# Side-chain replacements in a minibinder against thymidylate kinase

The target is thymidylate kinase from Longimicrobium.

Target sequence: MTTRGLFIVFEGLDGSGTSTQARMLQEGLAREGRRGFLTAEPTAGPIGGMIRLAMSHRLRFSSDPRVEDRQLAHLFAADRYDHLYNEVDGVLAQLASGATVISTRYALSSFAYLCHDDADRDLVQRLNQDFPPADLTFFVDTPVEVCVERIQARQFVGEKYENTEKLRTVRENFRRALAEYPHTLHVVDGRTEPGALHQQILGIVRDALDGLPRSG

Starting binder sequence: MLVEKAFEYLLEAMDFLIEILEEAKKDTGYSDEEAFQKAFVLLDTFADFTDQYGIDAPEEAEDLRRRLAEIFGEEIVEKAEEEAEREVEERR

Predicted structure:
Amino acid sequence: MTTRGLFIVFEGLDGSGTSTQARMLQEGLAREGRRGFLTAEPTAGPIGGMIRLAMSHRLRFSSDPRVEDRQLAHLFAADRYDHLYNEVDGVLAQLASGATVISTRYALSSFAYLCHDDADRDLVQRLNQDFPPADLTFFVDTPVEVCVERIQARQFVGEKYENTEKLRTVRENFRRALAEYPHTLHVVDGRTEPGALHQQILGIVRDALDGLPRSG
Amino acid sequence: MLVEKAFEYLLEAMDFLIEILEEAKKDTGYSDEEAFQKAFVLLDTFADFTDQYGIDAPEEAEDLRRRLAEIFGEEIVEKAEEEAEREVEERR
Repeated sequence: MTTRGLFIVFEGLDGSGTSTQARMLQEGLAREGRRGFLTAEPTAGPIGGMIRLAMSHRLRFSSDPRVEDRQLAHLFAADRYDHLYNEVDGVLAQLASGATVISTRYALSSFAYLCHDDADRDLVQRLNQDFPPADLTFFVDTPVEVCVERIQARQFVGEKYENTEKLRTVRENFRRALAEYPHTLHVVDGRTEPGALHQQILGIVRDALDGLPRSG
Repeated sequence: MLVEKAFEYLLEAMDFLIEILEEAKKDTGYSDEEAFQKAFVLLDTFADFTDQYGIDAPEEAEDLRRRLAEIFGEEIVEKAEEEAEREVEERR
């Protein structure tokens, strides 16, 4: 029997360290002789391209940010379906081949970034309710102030473009979504030194992989 | 089946986007540049997705084109459609 790999998702604020940890996990698995496929949402596919234009403000459909976020909720759900199910490099195809899939952002990000009220949360729930859960979700819990600091460190001196209040709102939305999250969740301290955090995460993933039946 | 479900999600997204565009036309309208950009992006995304999945959906493609033409005008949408078809062929 062919053993499928694990679907692993990293969630967190912009600047929390999710991309760094996802990349380090892929590299760590490779050093242990295990296949890891690194991916992200929005994807590089056609719907993901449209999302990136909208997020960069090069394409705006409405001046009302609530309406704009609702259309993004639809686009992200479509992009997520493509991400999961496409036959070329979709998450499920990769898992079936025995590769572990490591994605930054998944359905929790739609709840965190796109919801302004309960009606928005109901919409996101409906659009995402039939998608498979990740086998392991890591929430990289980094305080807003640290996230802002890390984002600013990557920018040129003399100008500030991030919205600290937006990040506070997103963090509260994550807290709400995580409180009701019914699947395997590891909240990890994003202030931890990156290598030490990586070793913690790699240990958890290794233990989960060792619990799977052997691939043929 | 799985491909058909991905297409259903795309169609739902397109329907909602069209509703937004219809409402915005009633309020402020669009410059020719804005109209072309929006029509092109929707048509290009539809065409690129259906091409990548091998989906034959001529009725849905025509419905999208028609609804966009009602919003933006036939000339702009025809140009956007020609550009989108060219872009998909170039990506092959």

Every structure and outcome here is a computed prediction, and none comes from a laboratory measurement.

## L2H and Y53K

If L2H and Y53K are applied together, predicted binding goes up by a large margin.

Leu2, in the binder's N-terminal loop, rests against target Tyr85 and hydrogen-bonds to target Tyr81 through its backbone. His2 touches both tyrosines and also hydrogen-bonds to Tyr81. In binder helix 2, Tyr53 hydrogen-bonds to target Asp82 and lies against it and Asn86. Lys53 gives up Asn86 but forms a salt bridge with Asp82. Nearby, binder Val41 gains contact with target Leu53.

A positive charge is a natural partner for aspartate, and histidine offers the tyrosines a ring that is both aromatic and polar. Either could account for the gain, so neither gets sole credit. Both are carried forward in the running best.

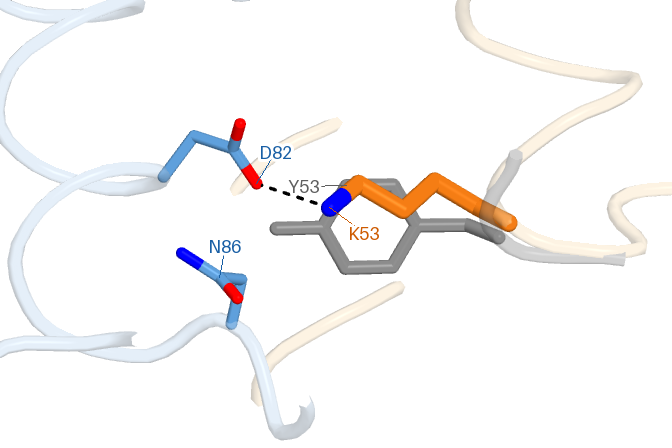
Y53K beside target Asp82 and Asn86, with the old side chain in gray, the new one in orange and the target's residues in blue. The close-ups each come from a single predicted structure, whose polar contacts are dashed; only those that persist from model to model count as bonds in the text.

## L17F and K53I

Following L17F and K53I, the modelled complex is far less stable.

Leu17, in binder helix 1, sits against target Phe61 and Gln71, and the larger Phe17 also reaches Met50 and Leu75. Uncharged Ile53 cannot form the salt bridge and only grazes target Asp82. Binder Ile20, Gln37 and Thr45 also lose touch with target Ser62, Leu59 and Pro46, respectively.

The missing charge pair may be responsible, or the phenyl ring may push the surfaces apart; this mutant cannot separate the two. The running best keeps Leu17 and Lys53.

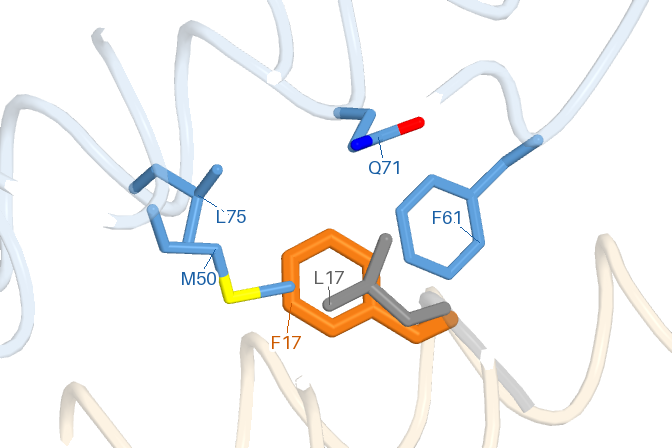
L17F among target Met50, Phe61, Gln71 and Leu75.

## F16V

The predicted effect of F16V is improved target engagement relative to the running best.

Phe16, in binder helix 1, lies across target Arg70, Gln71 and His74. Valine keeps Gln71 and His74 but no longer reaches Arg70. The lost contact does not itself explain a gain. One possibility is that a compact side chain fits this polar stretch of target helix more comfortably than a large ring. Val16 joins the running best.

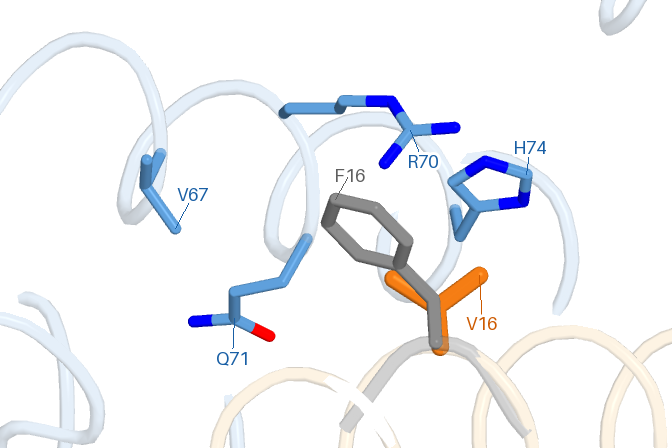
F16V near target Val67, Arg70, Gln71 and His74.

## L10I

With L10I in the binder, binding is expected to go down.

Leu10, in binder helix 1, meets target Ile47, and isoleucine does the same. Three residues along, however, binder Ala13 loses contact with target Leu75. The two isomers have the same volume, but isoleucine branches at the beta carbon, close to the backbone. That difference in shape may disturb how the helix sits on the target. Leu10 stays.

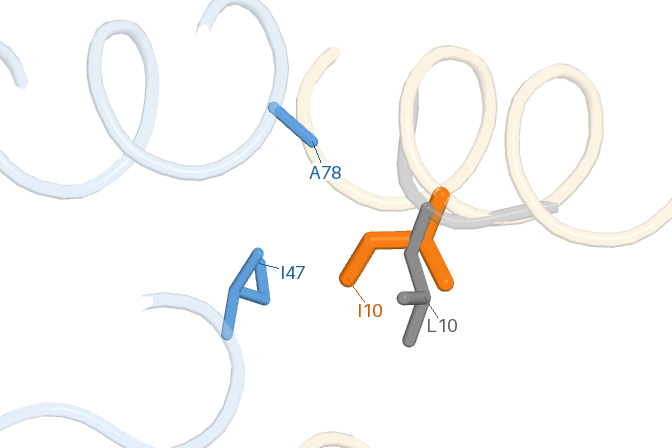
L10I near target Ile47 and Ala78.

## L17S

Following L17S, the complex is predicted to be more stable.

In the running best, binder Leu17 touches target Met50, Phe61 and Gln71. Serine lets go of Met50, stays against Phe61 and makes a hydrogen bond to Gln71. Binder Lys38 also comes into contact with Phe61, while binder Gln37 loses its links to target Arg58 and Leu59, and binder Val41 parts from target Leu53.

A hydroxyl can pair with the glutamine amide, which a hydrocarbon side chain cannot do. The site therefore seems to suit a small polar residue, a reading consistent with the poor showing of the double mutant containing Phe17. Ser17 is carried forward.

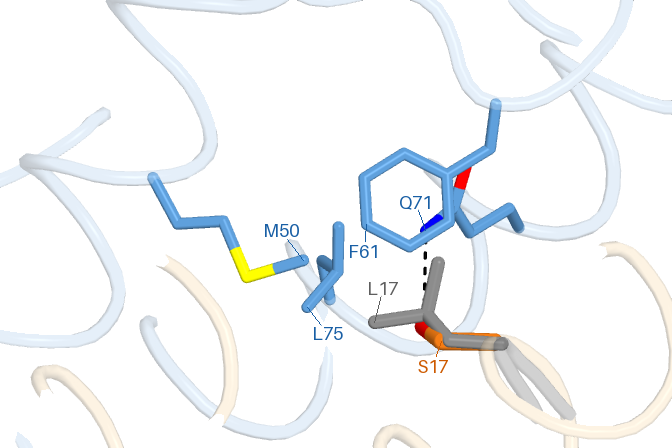
L17S among target Met50, Phe61, Gln71 and Leu75.

## Y9M

Y9M leaves predicted target engagement comparable to the running best.

Tyr9, in binder helix 1, covers a largely hydrophobic patch formed by target Ala77, Ala78, Tyr81 and Phe131. Flexible, nonpolar methionine reaches the same residues, which suggests that the patch needs coverage more than it needs an aromatic ring. In binder helix 2, Thr45 loses target Pro46 and Ile47, and Phe49 loses target Asp82, with no clear net cost. The running best retains Tyr9.

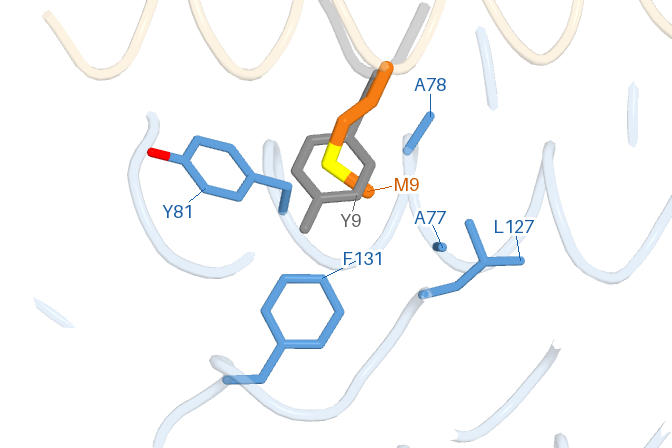
Y9M near target Ala77, Ala78, Tyr81, Leu127 and Phe131.

## K38F

If K38F is applied, predicted binding falls.

Lys38, in binder helix 2, hydrogen-bonds to the backbone of target Arg60 and leans on Phe61. Phenylalanine lies against Leu59, Arg60 and Phe61 in this target loop, but has no side-chain donor for the hydrogen bond. The added nonpolar contact apparently fails to make up for that loss, as can happen when a backbone polar group is left without a partner. Lys38 is kept.

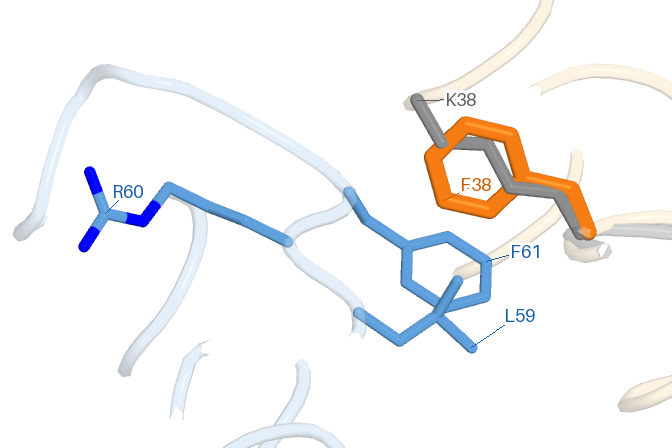
K38F beside target Leu59, Arg60 and Phe61.

## Y9M and I55L

Following Y9M and I55L together, the modelled complex is about as stable as before.

Binder Met9 again covers target Ala77, Ala78 and Tyr81, though here it misses Phe131, which Tyr9 reaches. Position 55, in a binder loop, has no lasting contact with the target as isoleucine or leucine. Binder Thr45 loses target Ile47 and binder Phe49 loses target Asp82, as with Y9M alone. Methionine again looks like an adequate substitute with no advantage, and neither replacement is adopted.

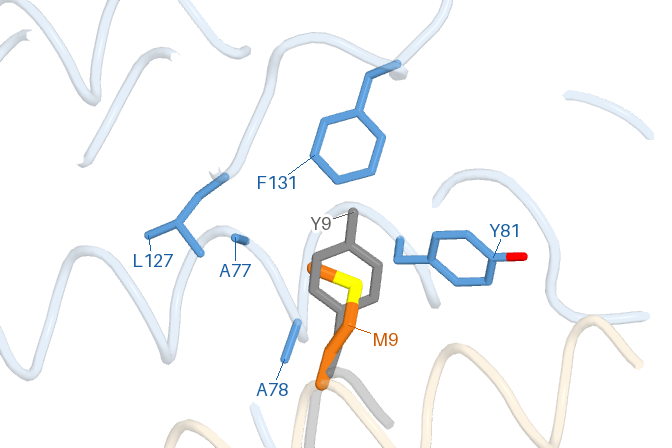
Y9M, from the double mutant with I55L, near target Ala77, Ala78, Tyr81, Leu127 and Phe131.

## Q37A

The computed effect of Q37A on target engagement is negligible.

Gln37, in binder helix 2, only brushes target Leu59, and alanine does likewise. The glutamine's hydrogen bond to the backbone of target Arg58 is already absent once Ser17 is in place, so trimming the amide probably removes little of value. The running best keeps Gln37.

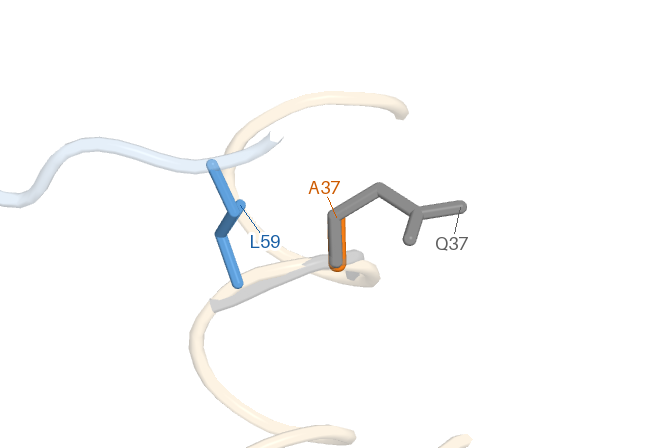
Q37A next to target Leu59.

## M14L

If the binder carries M14L, binding is expected to stay flat.

Position 14 is in binder helix 1, but neither methionine nor leucine makes consistent contact with the target. Elsewhere, binder Val41 gains target Leu53 and binder Thr45 loses target Pro46. Exchanging one helix-friendly hydrophobic residue for another appears harmless here, and Met14 remains.

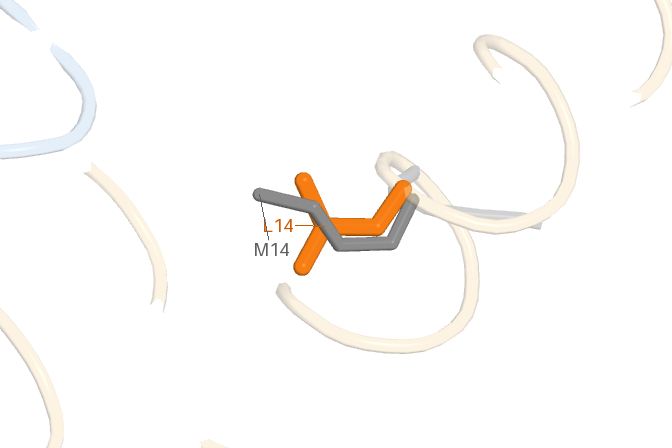
M14L, with no target residue close enough to be drawn.

## V3A

Following V3A, the predicted stability of the complex is essentially unchanged.

Val3 lies at the start of binder helix 1, next to His2, yet it does not engage the target, and neither does Ala3. Alanine generally favors a helix more than valine does, but no benefit shows at this interface. Val3 stays.

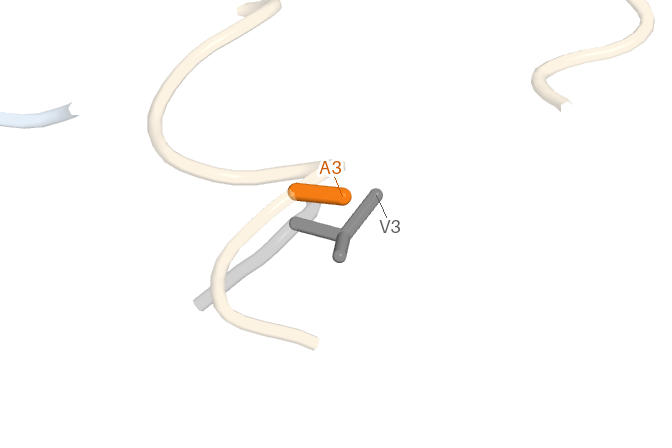
V3A, with no target residue near enough to show.

## T28S

With T28S, modelled target engagement is on a par with the running best.

At this position, late in binder helix 1, serine keeps threonine's hydroxyl and drops its methyl group. Neither residue holds a contact with the target, which probably explains the indifference. Thr28 is retained.

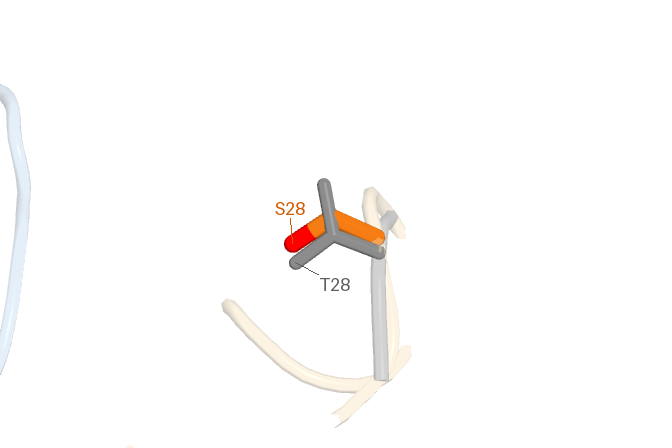
T28S, with no target residue within drawing range.

## E89A

If E89A is applied, predicted binding holds level.

Glu89 is in helix 4, near the binder's C-terminus, and has no regular partner on the target. Alanine has none either, so the removed negative charge seems to matter little to the interface. The running best keeps Glu89.

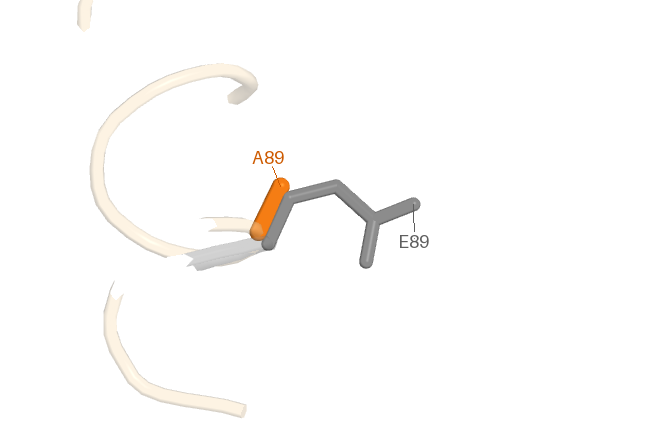
E89A, with no target residue nearby to draw.

## A13N

Following A13N, the complex is predicted to be far less stable.

Ala13, in binder helix 1, sits against target His74 and Leu75. Asparagine touches the same residues but gains no hydrogen bond to them. Binder Val41 picks up target Leu53 and binder Thr45 loses target Pro46, but those same shifts accompany the neutral M14L and are unlikely to be the cause.

More plausibly, the space suits only a small nonpolar side chain. Asparagine forces in a bulkier amide that is costly to bury unpaired, and it is also a poorer helix former. Ala13 stays.

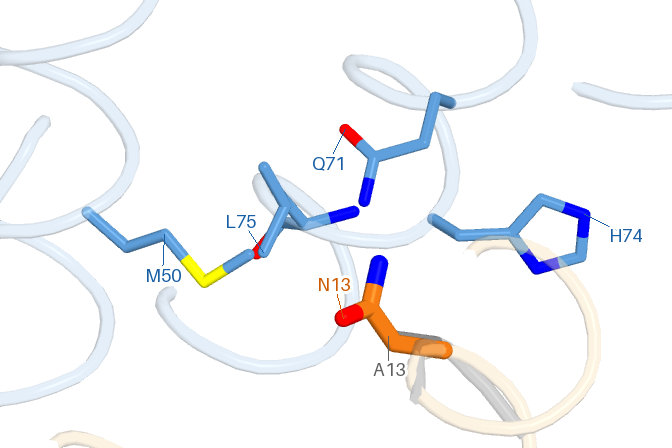
A13N among target Met50, Gln71, His74 and Leu75.

## E85R

E85R has no clear effect on predicted target engagement.

This replacement reverses a charge in binder helix 4, where neither glutamate nor arginine stays in touch with the target. Charge seems to count for little without a partner close by. Glu85 remains in the running best.

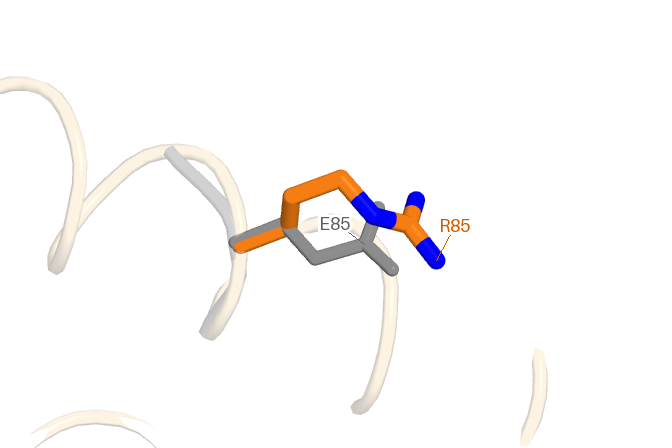
E85R, with no target residue close enough to appear.

## Q52L

If Q52L is introduced, binding is expected to stay about the same.

Gln52, in binder helix 2, rests on target Pro46, and so does leucine. A proline ring might seem to invite a more hydrophobic partner, but glutamine's methylene groups may already supply what this contact needs. Gln52 is kept.

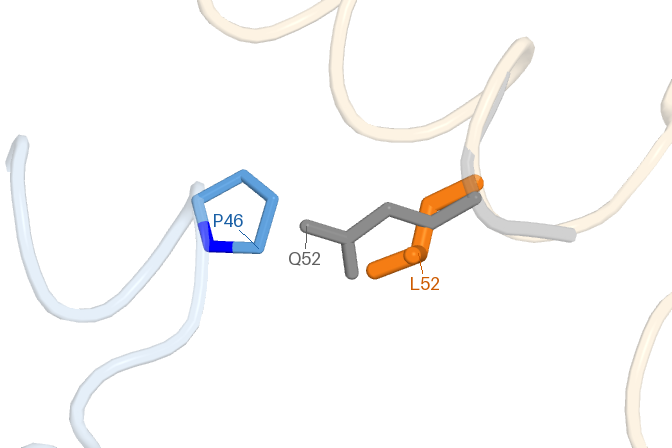
Q52L against target Pro46.

## K5Y and F49V

Following K5Y and F49V, the modelled complex is less stable.

In binder helix 1, Lys5 lies against target Tyr81, as does Tyr5, and binder His2 gains a backbone hydrogen bond to that same target residue. In binder helix 2, Phe49 spans target Pro46, Ile47 and Asp82. The shorter valine no longer reaches Asp82, and binder Thr45 loses Pro46.

Thinner packing around Pro46 and Ile47 is a reasonable suspect. Still, the same lost contacts are tolerated with Y9M, and K5Y is not tested alone, so the cause remains open. Neither replacement is carried forward.

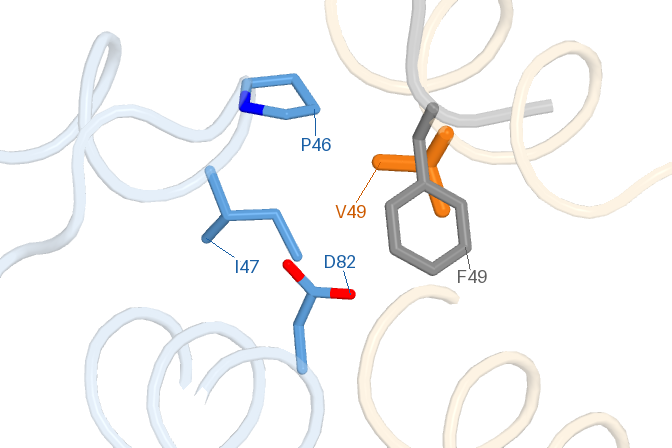
F49V near target Pro46, Ile47 and Asp82.

## A24R and E81L

Together, A24R and E81L give predicted target engagement comparable to the running best.

Ala24, in binder helix 1, only skims target Phe61. Arginine extends toward target Arg60 as well, but both contacts are faint. Binder position 81, in helix 4, has no persistent target contact as glutamate or leucine. Binder Gln37 regains contact with target Leu59 and its hydrogen bond to the backbone of target Arg58, without an evident benefit. The running best is unchanged.

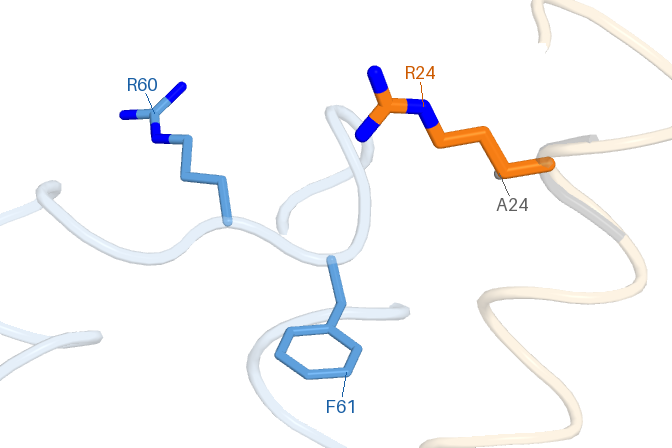
A24R near target Arg60 and Phe61.

## The final design

The best design overall carries L2H, F16V, L17S and Y53K. It is predicted to bind far better than the starting binder, and its interface is modelled with confidence.

Final binder sequence: MHVEKAFEYLLEAMDVSIEILEEAKKDTGYSDEEAFQKAFVLLDTFADFTDQKGIDAPEEAEDLRRRLAEIFGEEIVEKAEEEAEREVEERR

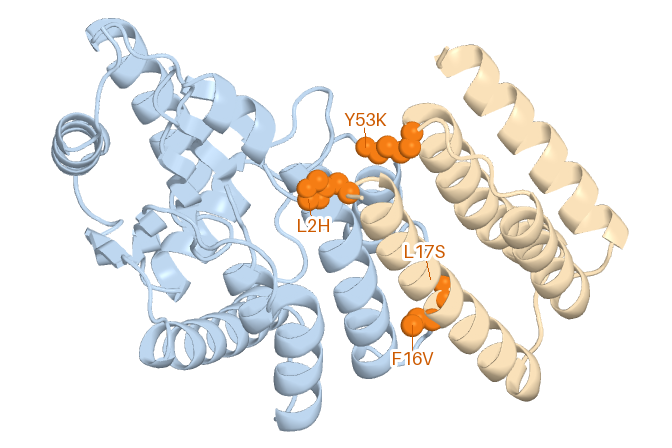
The whole final complex, with the target in pale blue, the binder in pale orange and the side chains that differ from the start as orange spheres.

## What this target wants from a binder

The modelled interface rests on binder helices 1 and 2. Along helix 1, the predictions favor a sizeable hydrophobic residue, tyrosine or methionine, at position 9 over target Ala77, Ala78, Tyr81 and Phe131, and leucine at 10 against target Ile47. Facing target Gln71, His74 and Leu75, they favor small side chains: alanine at 13, valine at 16 and a hydrogen-bonding serine at 17.

In helix 2, they favor lysine at 38 to bond with the backbone of target Arg60. The best design also has Lys53 paired with target Asp82, His2 at target Tyr81 and Phe49 over target Pro46 and Ile47, although these positions are only changed in combination with others. Binder Glu12 forms a salt bridge with target Arg126, binder Ile20, Leu21, Val41 and Leu42 surround target Phe61, and binder Thr45 meets target Pro46, Ile47 and Met50; none of these is varied.

The predictions argue against asparagine at 13, isoleucine at 10, phenylalanine at 16 or 38, and the pairs L17F with K53I and K5Y with F49V. Replacements at the margins or away from the target make little difference. Overall, the predictions favor a close fit and well-placed polar partners over added bulk.